Minibinder design against an alphaproteobacterial diguanylate cyclase

The target was a diguanylate cyclase from Alphaproteobacteria.

Target sequence: MTYLEKPADEDTLVPVANRRAFVREMSRVVAYAERYGANFSVLYFDINGFKEINDRFGHAAGDAALRQIAELLAENIRESDIVSRLGGDEVGVILAQADVAAAAENAVSLSALIAATPFEWESTSVPLSVSYGAYSFSGKKDAGEAPQRADEAMYENKQGRASNGS

Starting binder sequence: MSIEEQVEVLLDLFKDPEFSRLQNELKDAVKKGDEEEAEKLKEELEKVIKRFMKSKGSHLFEIVTVGATKSGDTVYVYFQLYAAAN

All structures and binding effects described here were computed, and none was measured.

1. Glu8Tyr, in the binder's first helix, was predicted to be neutral relative to the parent (the best design so far, here the starting binder). Glu8 had formed a salt bridge with target Arg19 and touched Val23. Tyrosine lay against both residues, so its ring may have made up for the lost charge pairing. The change was not kept.

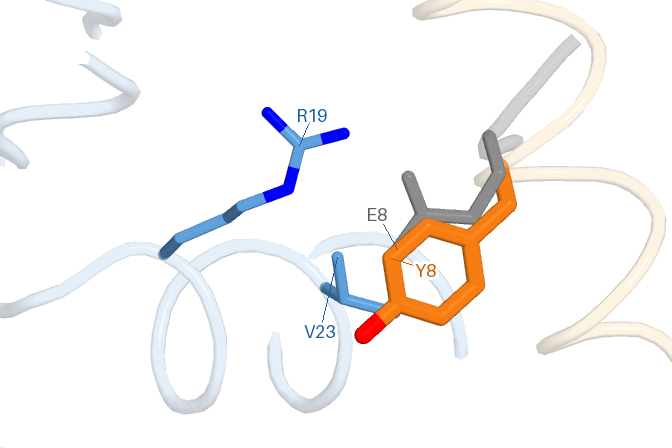
Glu8Tyr beside target Arg19 and Val23, with the old side chain in gray, the new one in orange and target residues in blue. These views use one predicted model apiece and draw its polar contacts as dashes; some don't hold up in repeat predictions, and the text doesn't count them.

2. The double mutant Glu4Asp/Val7Ala was predicted to impair binding severely and was dropped. Both first-helix side chains became shorter. Asp4 gave up target Val23 for a hydrogen bond to Ser27, while Ala7 kept Met26 but likewise traded Val23 for Ser27. Uncovering the nonpolar Val23 was a plausible cost, although neither change could be blamed individually.

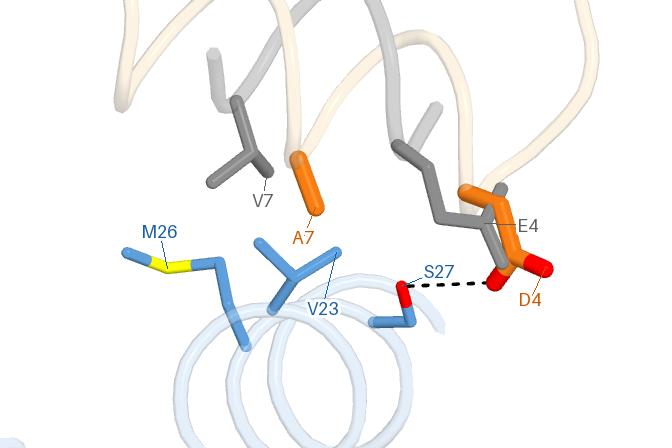
Glu4Asp/Val7Ala with target Val23, Met26 and Ser27.

3. Glu4Gln was expected neither to help nor to hurt, and the parent stayed. Glutamine rested on target Val23 just as glutamate had. The two are nearly the same size, which suggested that the negative charge mattered little here.

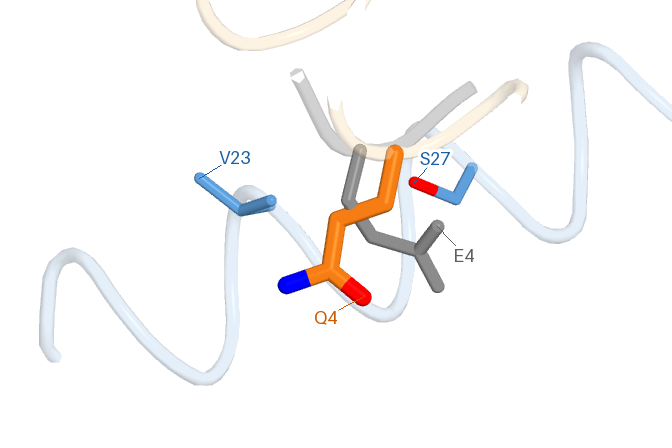
Glu4Gln with target Val23 and Ser27.

4. Gln23Phe/Glu62Gln was far inferior by the score and was discarded. In the binder's second helix, Gln23 had only grazed target Tyr135, whereas phenylalanine reached Tyr44. Position 62, in the first strand, made no lasting target contact in either form. Binder Lys27 gained a salt bridge with target Asp46, but binder Phe19 and Leu60 lost target Tyr135 and Val30, respectively. The new ring may have disturbed the neighboring nonpolar contacts.

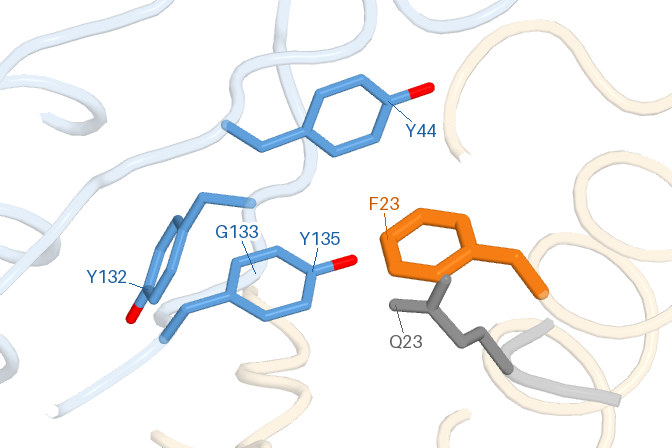
Gln23Phe with target Tyr44, Tyr132, Gly133 and Tyr135.

5. With Phe14Asp/Phe61Ala, the binder was predicted to bind more weakly, so neither change was retained. Phe14, in the first helix, had sat against target Tyr44 and Tyr135; aspartate abandoned both and brought a negative charge close to target Glu90. In a binder loop, Ala61 no longer reached target Phe137. Lost aromatic packing at either site, or charge repulsion, could have accounted for the result.

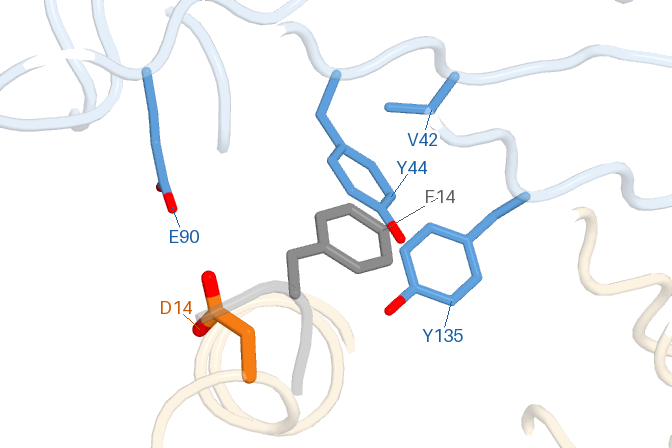
Phe14Asp with target Val42, Tyr44, Glu90 and Tyr135.

6. Leu11Tyr was predicted to be strongly deleterious and was rejected. This first-helix leucine had nestled against target Arg19 and Phe22. Tyrosine kept Arg19, reached Tyr44 and Leu86, and hydrogen-bonded to Glu90, but it lost Phe22. The binder's strands also lost contacts with target Pro147 and Ala150. The site apparently suited a compact nonpolar side chain, and new contacts did not compensate for a poorer fit.

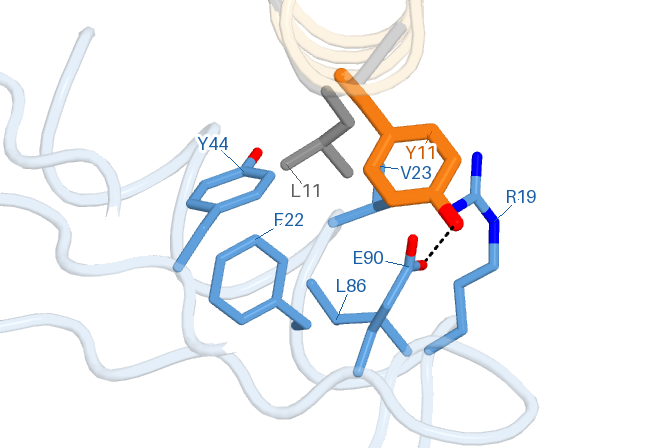
Leu11Tyr with target Arg19, Phe22, Tyr44, Leu86 and Glu90.

7. Val7Gln/Lys15Ser, both in the first helix, was expected to hurt binding badly and was not carried forward. In the parent, Val7 had lain against target Val23 and Met26, while Lys15 only brushed Tyr44 and Glu90. The mutant could not be placed reliably on the target, so its contacts offered no explanation. A polar amide would be a poor match for the nonpolar surroundings of Val7, but that remained conjecture.

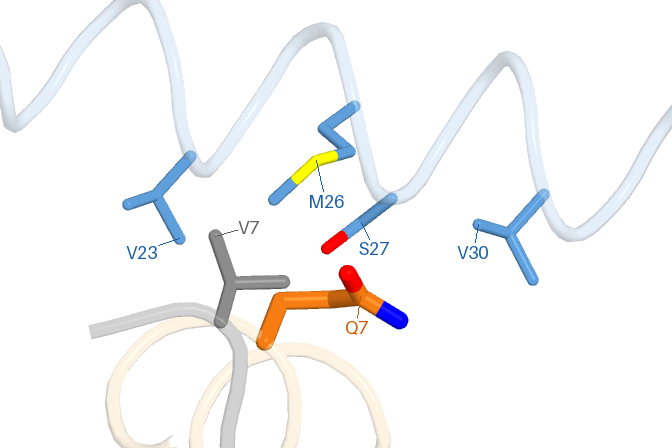
Val7Gln with target Val23, Met26, Ser27 and Val30.

8. By the score, Tyr76Leu was level with the parent, which was retained. Tyr76, in the binder's second strand, had covered target Val108 and Tyr132. Leucine stayed on Tyr132 and exchanged Val108 for Ala104 and Gly133. One set of nonpolar contacts seemed to substitute for the other, with no need for an aromatic ring.

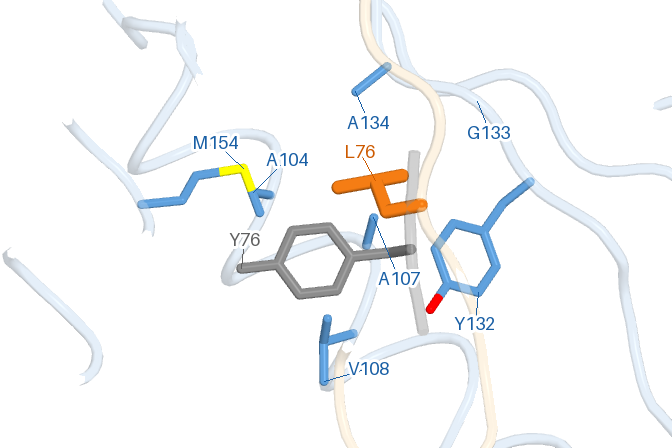
Tyr76Leu with target Ala104, Val108, Tyr132 and Gly133.

9. The Leu11Lys/Ala68Ile mutant was predicted to bind much more weakly and was set aside. Lys11 left target Arg19 and Phe22 for Tyr44, and Ile68, in the first strand, lost the backbone hydrogen bond that alanine had made to target Asp151. The binder shifted, with its Phe14 and Phe19 both leaving target Tyr135. A charge in leucine's largely nonpolar site was a likely liability, though the two changes were not separated.

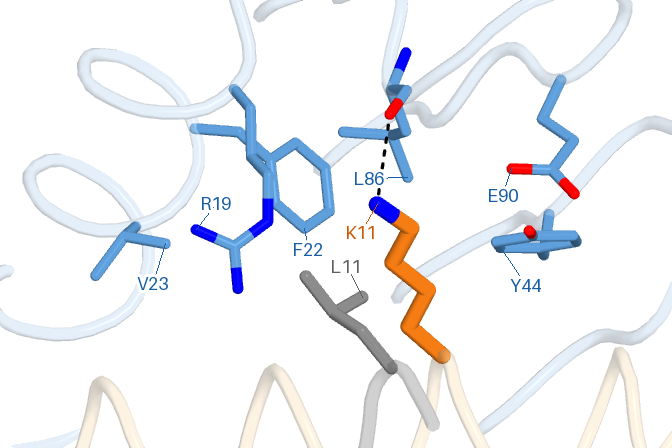
Leu11Lys with target Arg19, Phe22 and Tyr44.

10. Tyr76Gly had little predicted effect on binding and did not replace the parent. Without a side chain, this strand position lost target Val108 and kept only a glancing contact with Tyr132. Binder Thr74 and Tyr78 picked up contacts with that tyrosine, perhaps in compensation. Together with the leucine mutant, this suggested that the side chain at 76 contributed little.

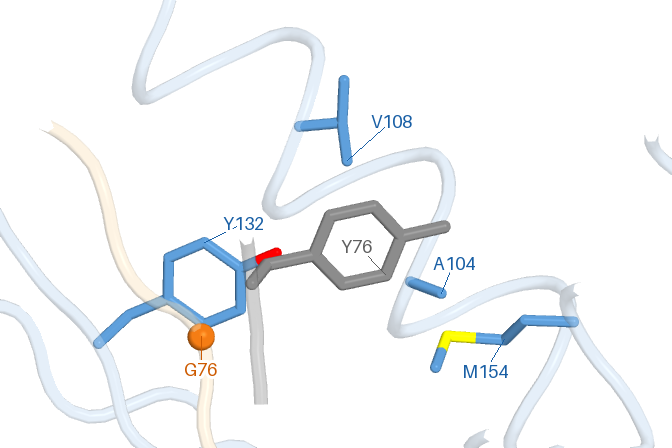
Tyr76Gly with target Ala104, Val108, Tyr132 and Met154.

11. Glu4Asn was predicted to be neutral, leaving the parent unchanged. Asparagine kept the contact with target Val23 and added a hydrogen bond to Ser27, while binder Ala68 and Tyr78 lost theirs to target Asp151. Since position 4 tolerated a shorter side chain, suspicion in mutant 2 leaned toward Val7Ala, although aspartate was never tested alone.

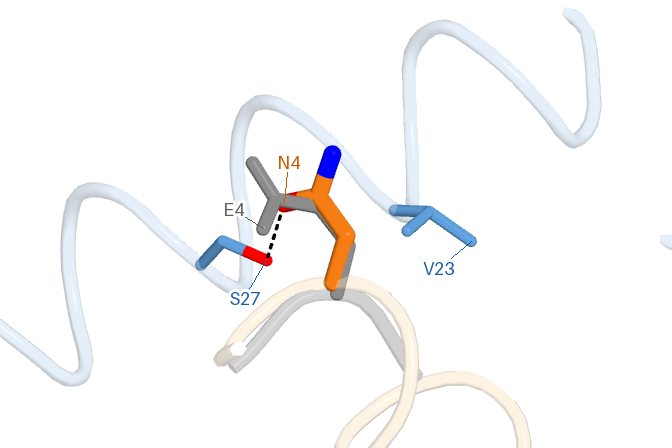
Glu4Asn with target Val23 and Ser27.

12. Leu10Phe was predicted to improve binding greatly, and this mutant became the parent. From the first helix, leucine had reached only target Phe137. Phenylalanine kept that contact and extended to Met26 and Tyr135, bridging a target helix and strand, although binder Phe61 lost its own contact with Phe137. The larger, flat ring probably filled a hydrophobic hollow that leucine had left partly empty.

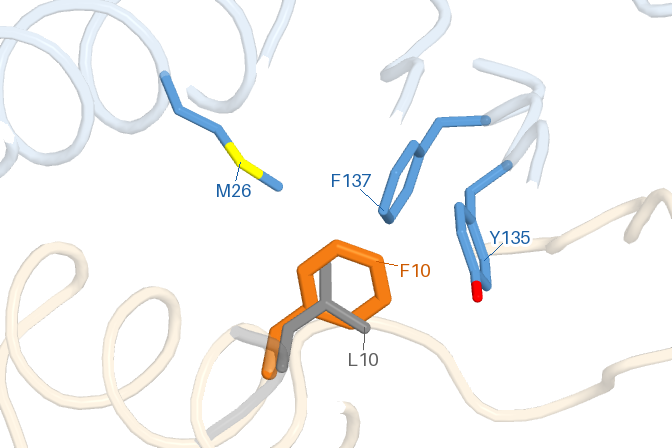
Leu10Phe with target Met26, Tyr135 and Phe137.

13. Ile3Leu/Leu81Tyr was inferior by the score to the new parent and was dropped. At the start of the first helix, Leu3 kept target Ser27 but lost Val30. In the second strand, Tyr81 preserved the backbone hydrogen bonds to target Ser136 and Ser138 and lay against Tyr135 and Phe137. The binder moved, and its Lys42 lost a salt bridge with target Asp151. Either altered branching at 3 or a bulkier, more polar group at 81 could have been responsible.

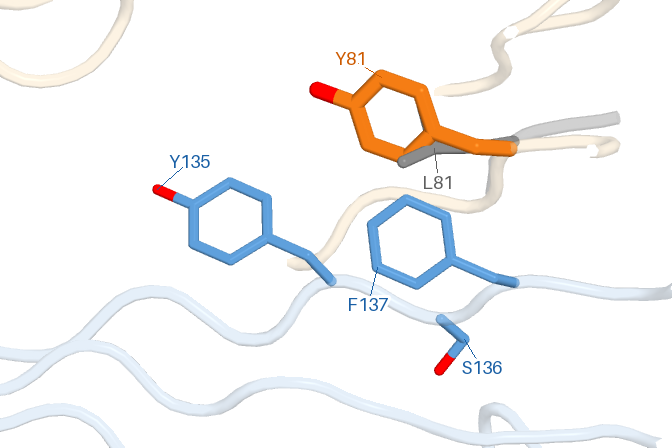
Leu81Tyr with target Tyr135, Ser136 and Phe137.

14. For Val66Leu, the prediction was much weaker binding, and the parent stood. This first-strand valine had made only slight contact with target Arg149, Ala150 and Asp151, and leucine merely skimmed Asp151. Yet the binder shifted, and its Phe19 and Leu60 lost target Tyr135 and Phe137, respectively. The local contacts did not explain so large an effect; β-branched valine may have been supporting the strand's shape.

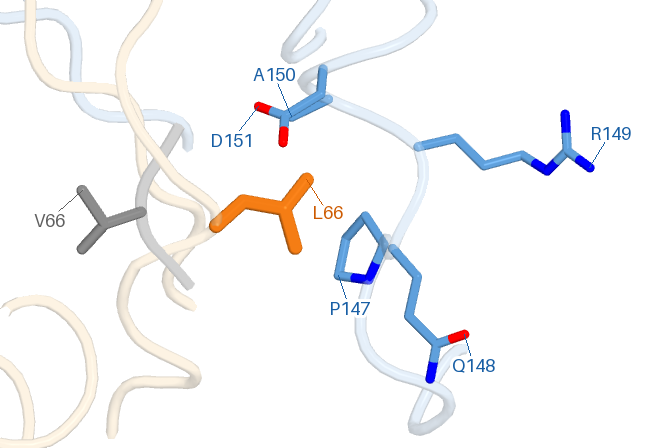
Val66Leu with target Arg149, Ala150 and Asp151.

15. Tyr76Leu/Phe79Tyr, both in the second strand, was predicted to be beneficial and became the next parent. Leu76 again met target Ala104, Tyr132 and Gly133. Like the phenylalanine before it, Tyr79 touched target Tyr135 and made backbone hydrogen bonds to Ala134 and Ser136. Nearby, binder Ser71 gained a contact with target Val108, and binder Thr74 a hydrogen bond to target Tyr132. Tyr76Leu alone had been neutral on an earlier parent, so the gain may have come from Tyr79 or the combination, but no new contact was seen for the added hydroxyl.

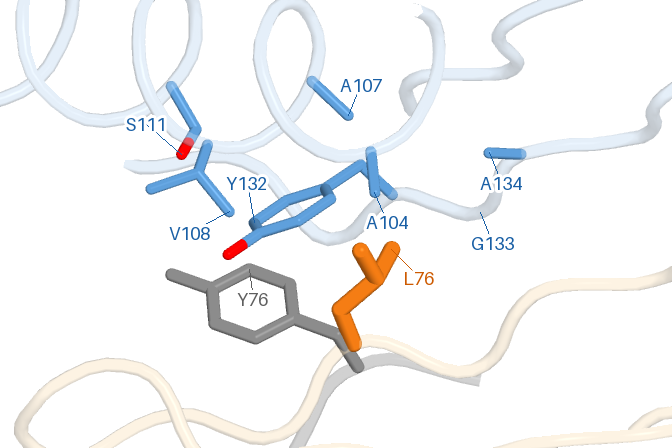
Tyr76Leu with target Ala104, Val108, Tyr132 and Gly133.

16. Thr65Tyr/Ala84Asn was expected to hurt considerably and was discarded. Thr65, in the first strand, had fitted against target Pro147 and Arg149 and hydrogen-bonded to the backbone of Gln148 and Ala150. Ala84, in the binder's tail, had lightly touched target Lys140 and Lys141. Neither replacement held a stable contact, and the binder shifted, pulling its Phe10 off target Phe137. Tyrosine was probably too large to mimic threonine's close approach, though Asn84 may have contributed.

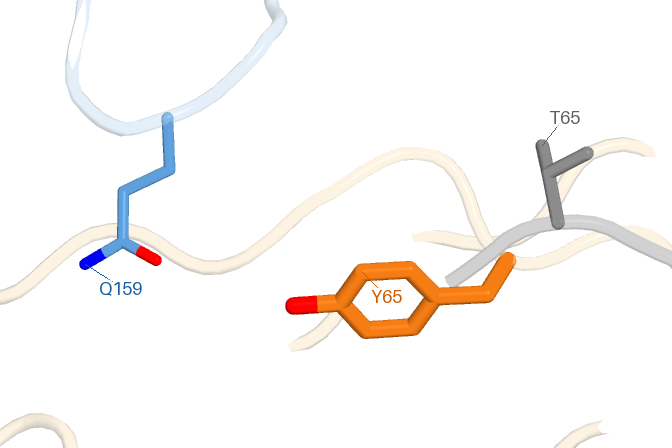
Thr65Tyr with target Gln159, shown with the old binder laid onto the new pose.

17. Phe14Met/Ala83Val was predicted to bind about as tightly as the parent and was not adopted. Methionine, also large and nonpolar, preserved the contacts with target Tyr44 and Tyr135. In the binder's tail, Val83 reached target Glu34 and Phe137, and its backbone paired with Ser138 instead of Gly139 and Lys141. Both changes may have been tolerated, or their effects may have cancelled.

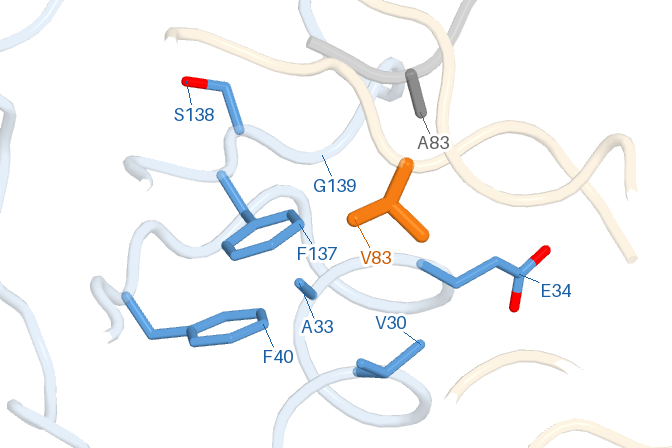
Ala83Val with target Glu34, Phe137, Ser138 and Gly139.

18. Leu81Phe was neither superior nor inferior by the score, so the parent remained. Like leucine, phenylalanine lay against target Tyr135 and Phe137, and the backbone hydrogen bonds to Ser136 and Ser138 persisted. There appeared to be room for a ring here, which hinted that the tyrosine hydroxyl or Ile3Leu had been the problem in mutant 13.

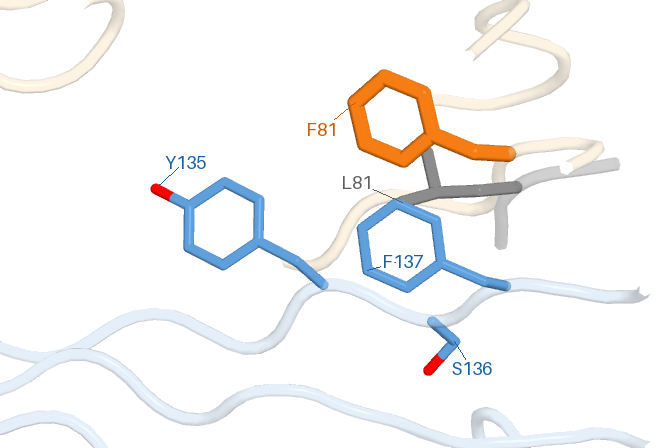
Leu81Phe with target Tyr135, Ser136 and Phe137.

The best design overall was mutant 15, carrying Leu10Phe/Tyr76Leu/Phe79Tyr. It was far superior to the starting binder by the score, and its interface was predicted with confidence.

Final binder sequence: MSIEEQVEVFLDLFKDPEFSRLQNELKDAVKKGDEEEAEKLKEELEKVIKRFMKSKGSHLFEIVTVGATKSGDTVLVYYQLYAAAN

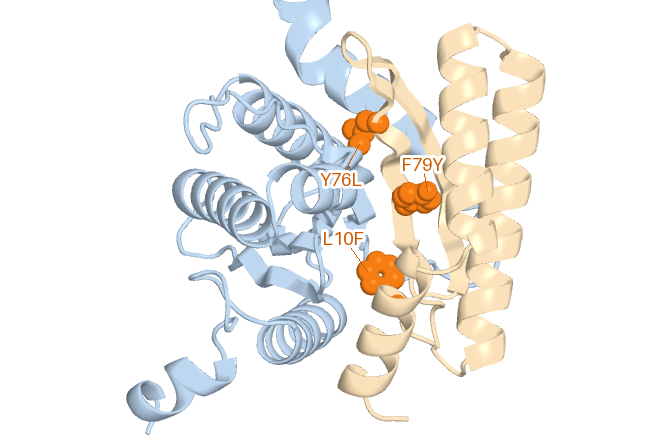
The final complex, with the target in pale blue, the binder in pale orange and the side chains that differ from the start as orange spheres.

For this target, the predictions favored a nonpolar helix face combined with strand pairing. The clearest preference was phenylalanine at binder position 10, spanning target Met26, Tyr135 and Phe137. Around it, they favored Leu11 against target Phe22 and, on the weaker evidence of double mutants, Val7 against target Val23 and Met26 and a large nonpolar residue at 14 against target Tyr44 and Tyr135.

Binder residues 77, 79 and 81 paired through their backbones with target Ala134, Ser136 and Ser138, with tyrosine at 79 in the best design and leucine or phenylalanine acceptable at 81. In the other strand, the predictions favored keeping Val66 and probably the small, hydrogen-bonding Thr65 beside the target's Pro147–Ala150 segment. Binder positions 4, 8 and 76 tolerated the single changes tried.

The predictions argued against tyrosine at 11 and leucine at 66. Less certainly, they disfavored charges at 11 or 14, a smaller or polar residue at 7, and bulky rings at 23 or 65. New polar contacts did not rescue mutants that lost established nonpolar packing.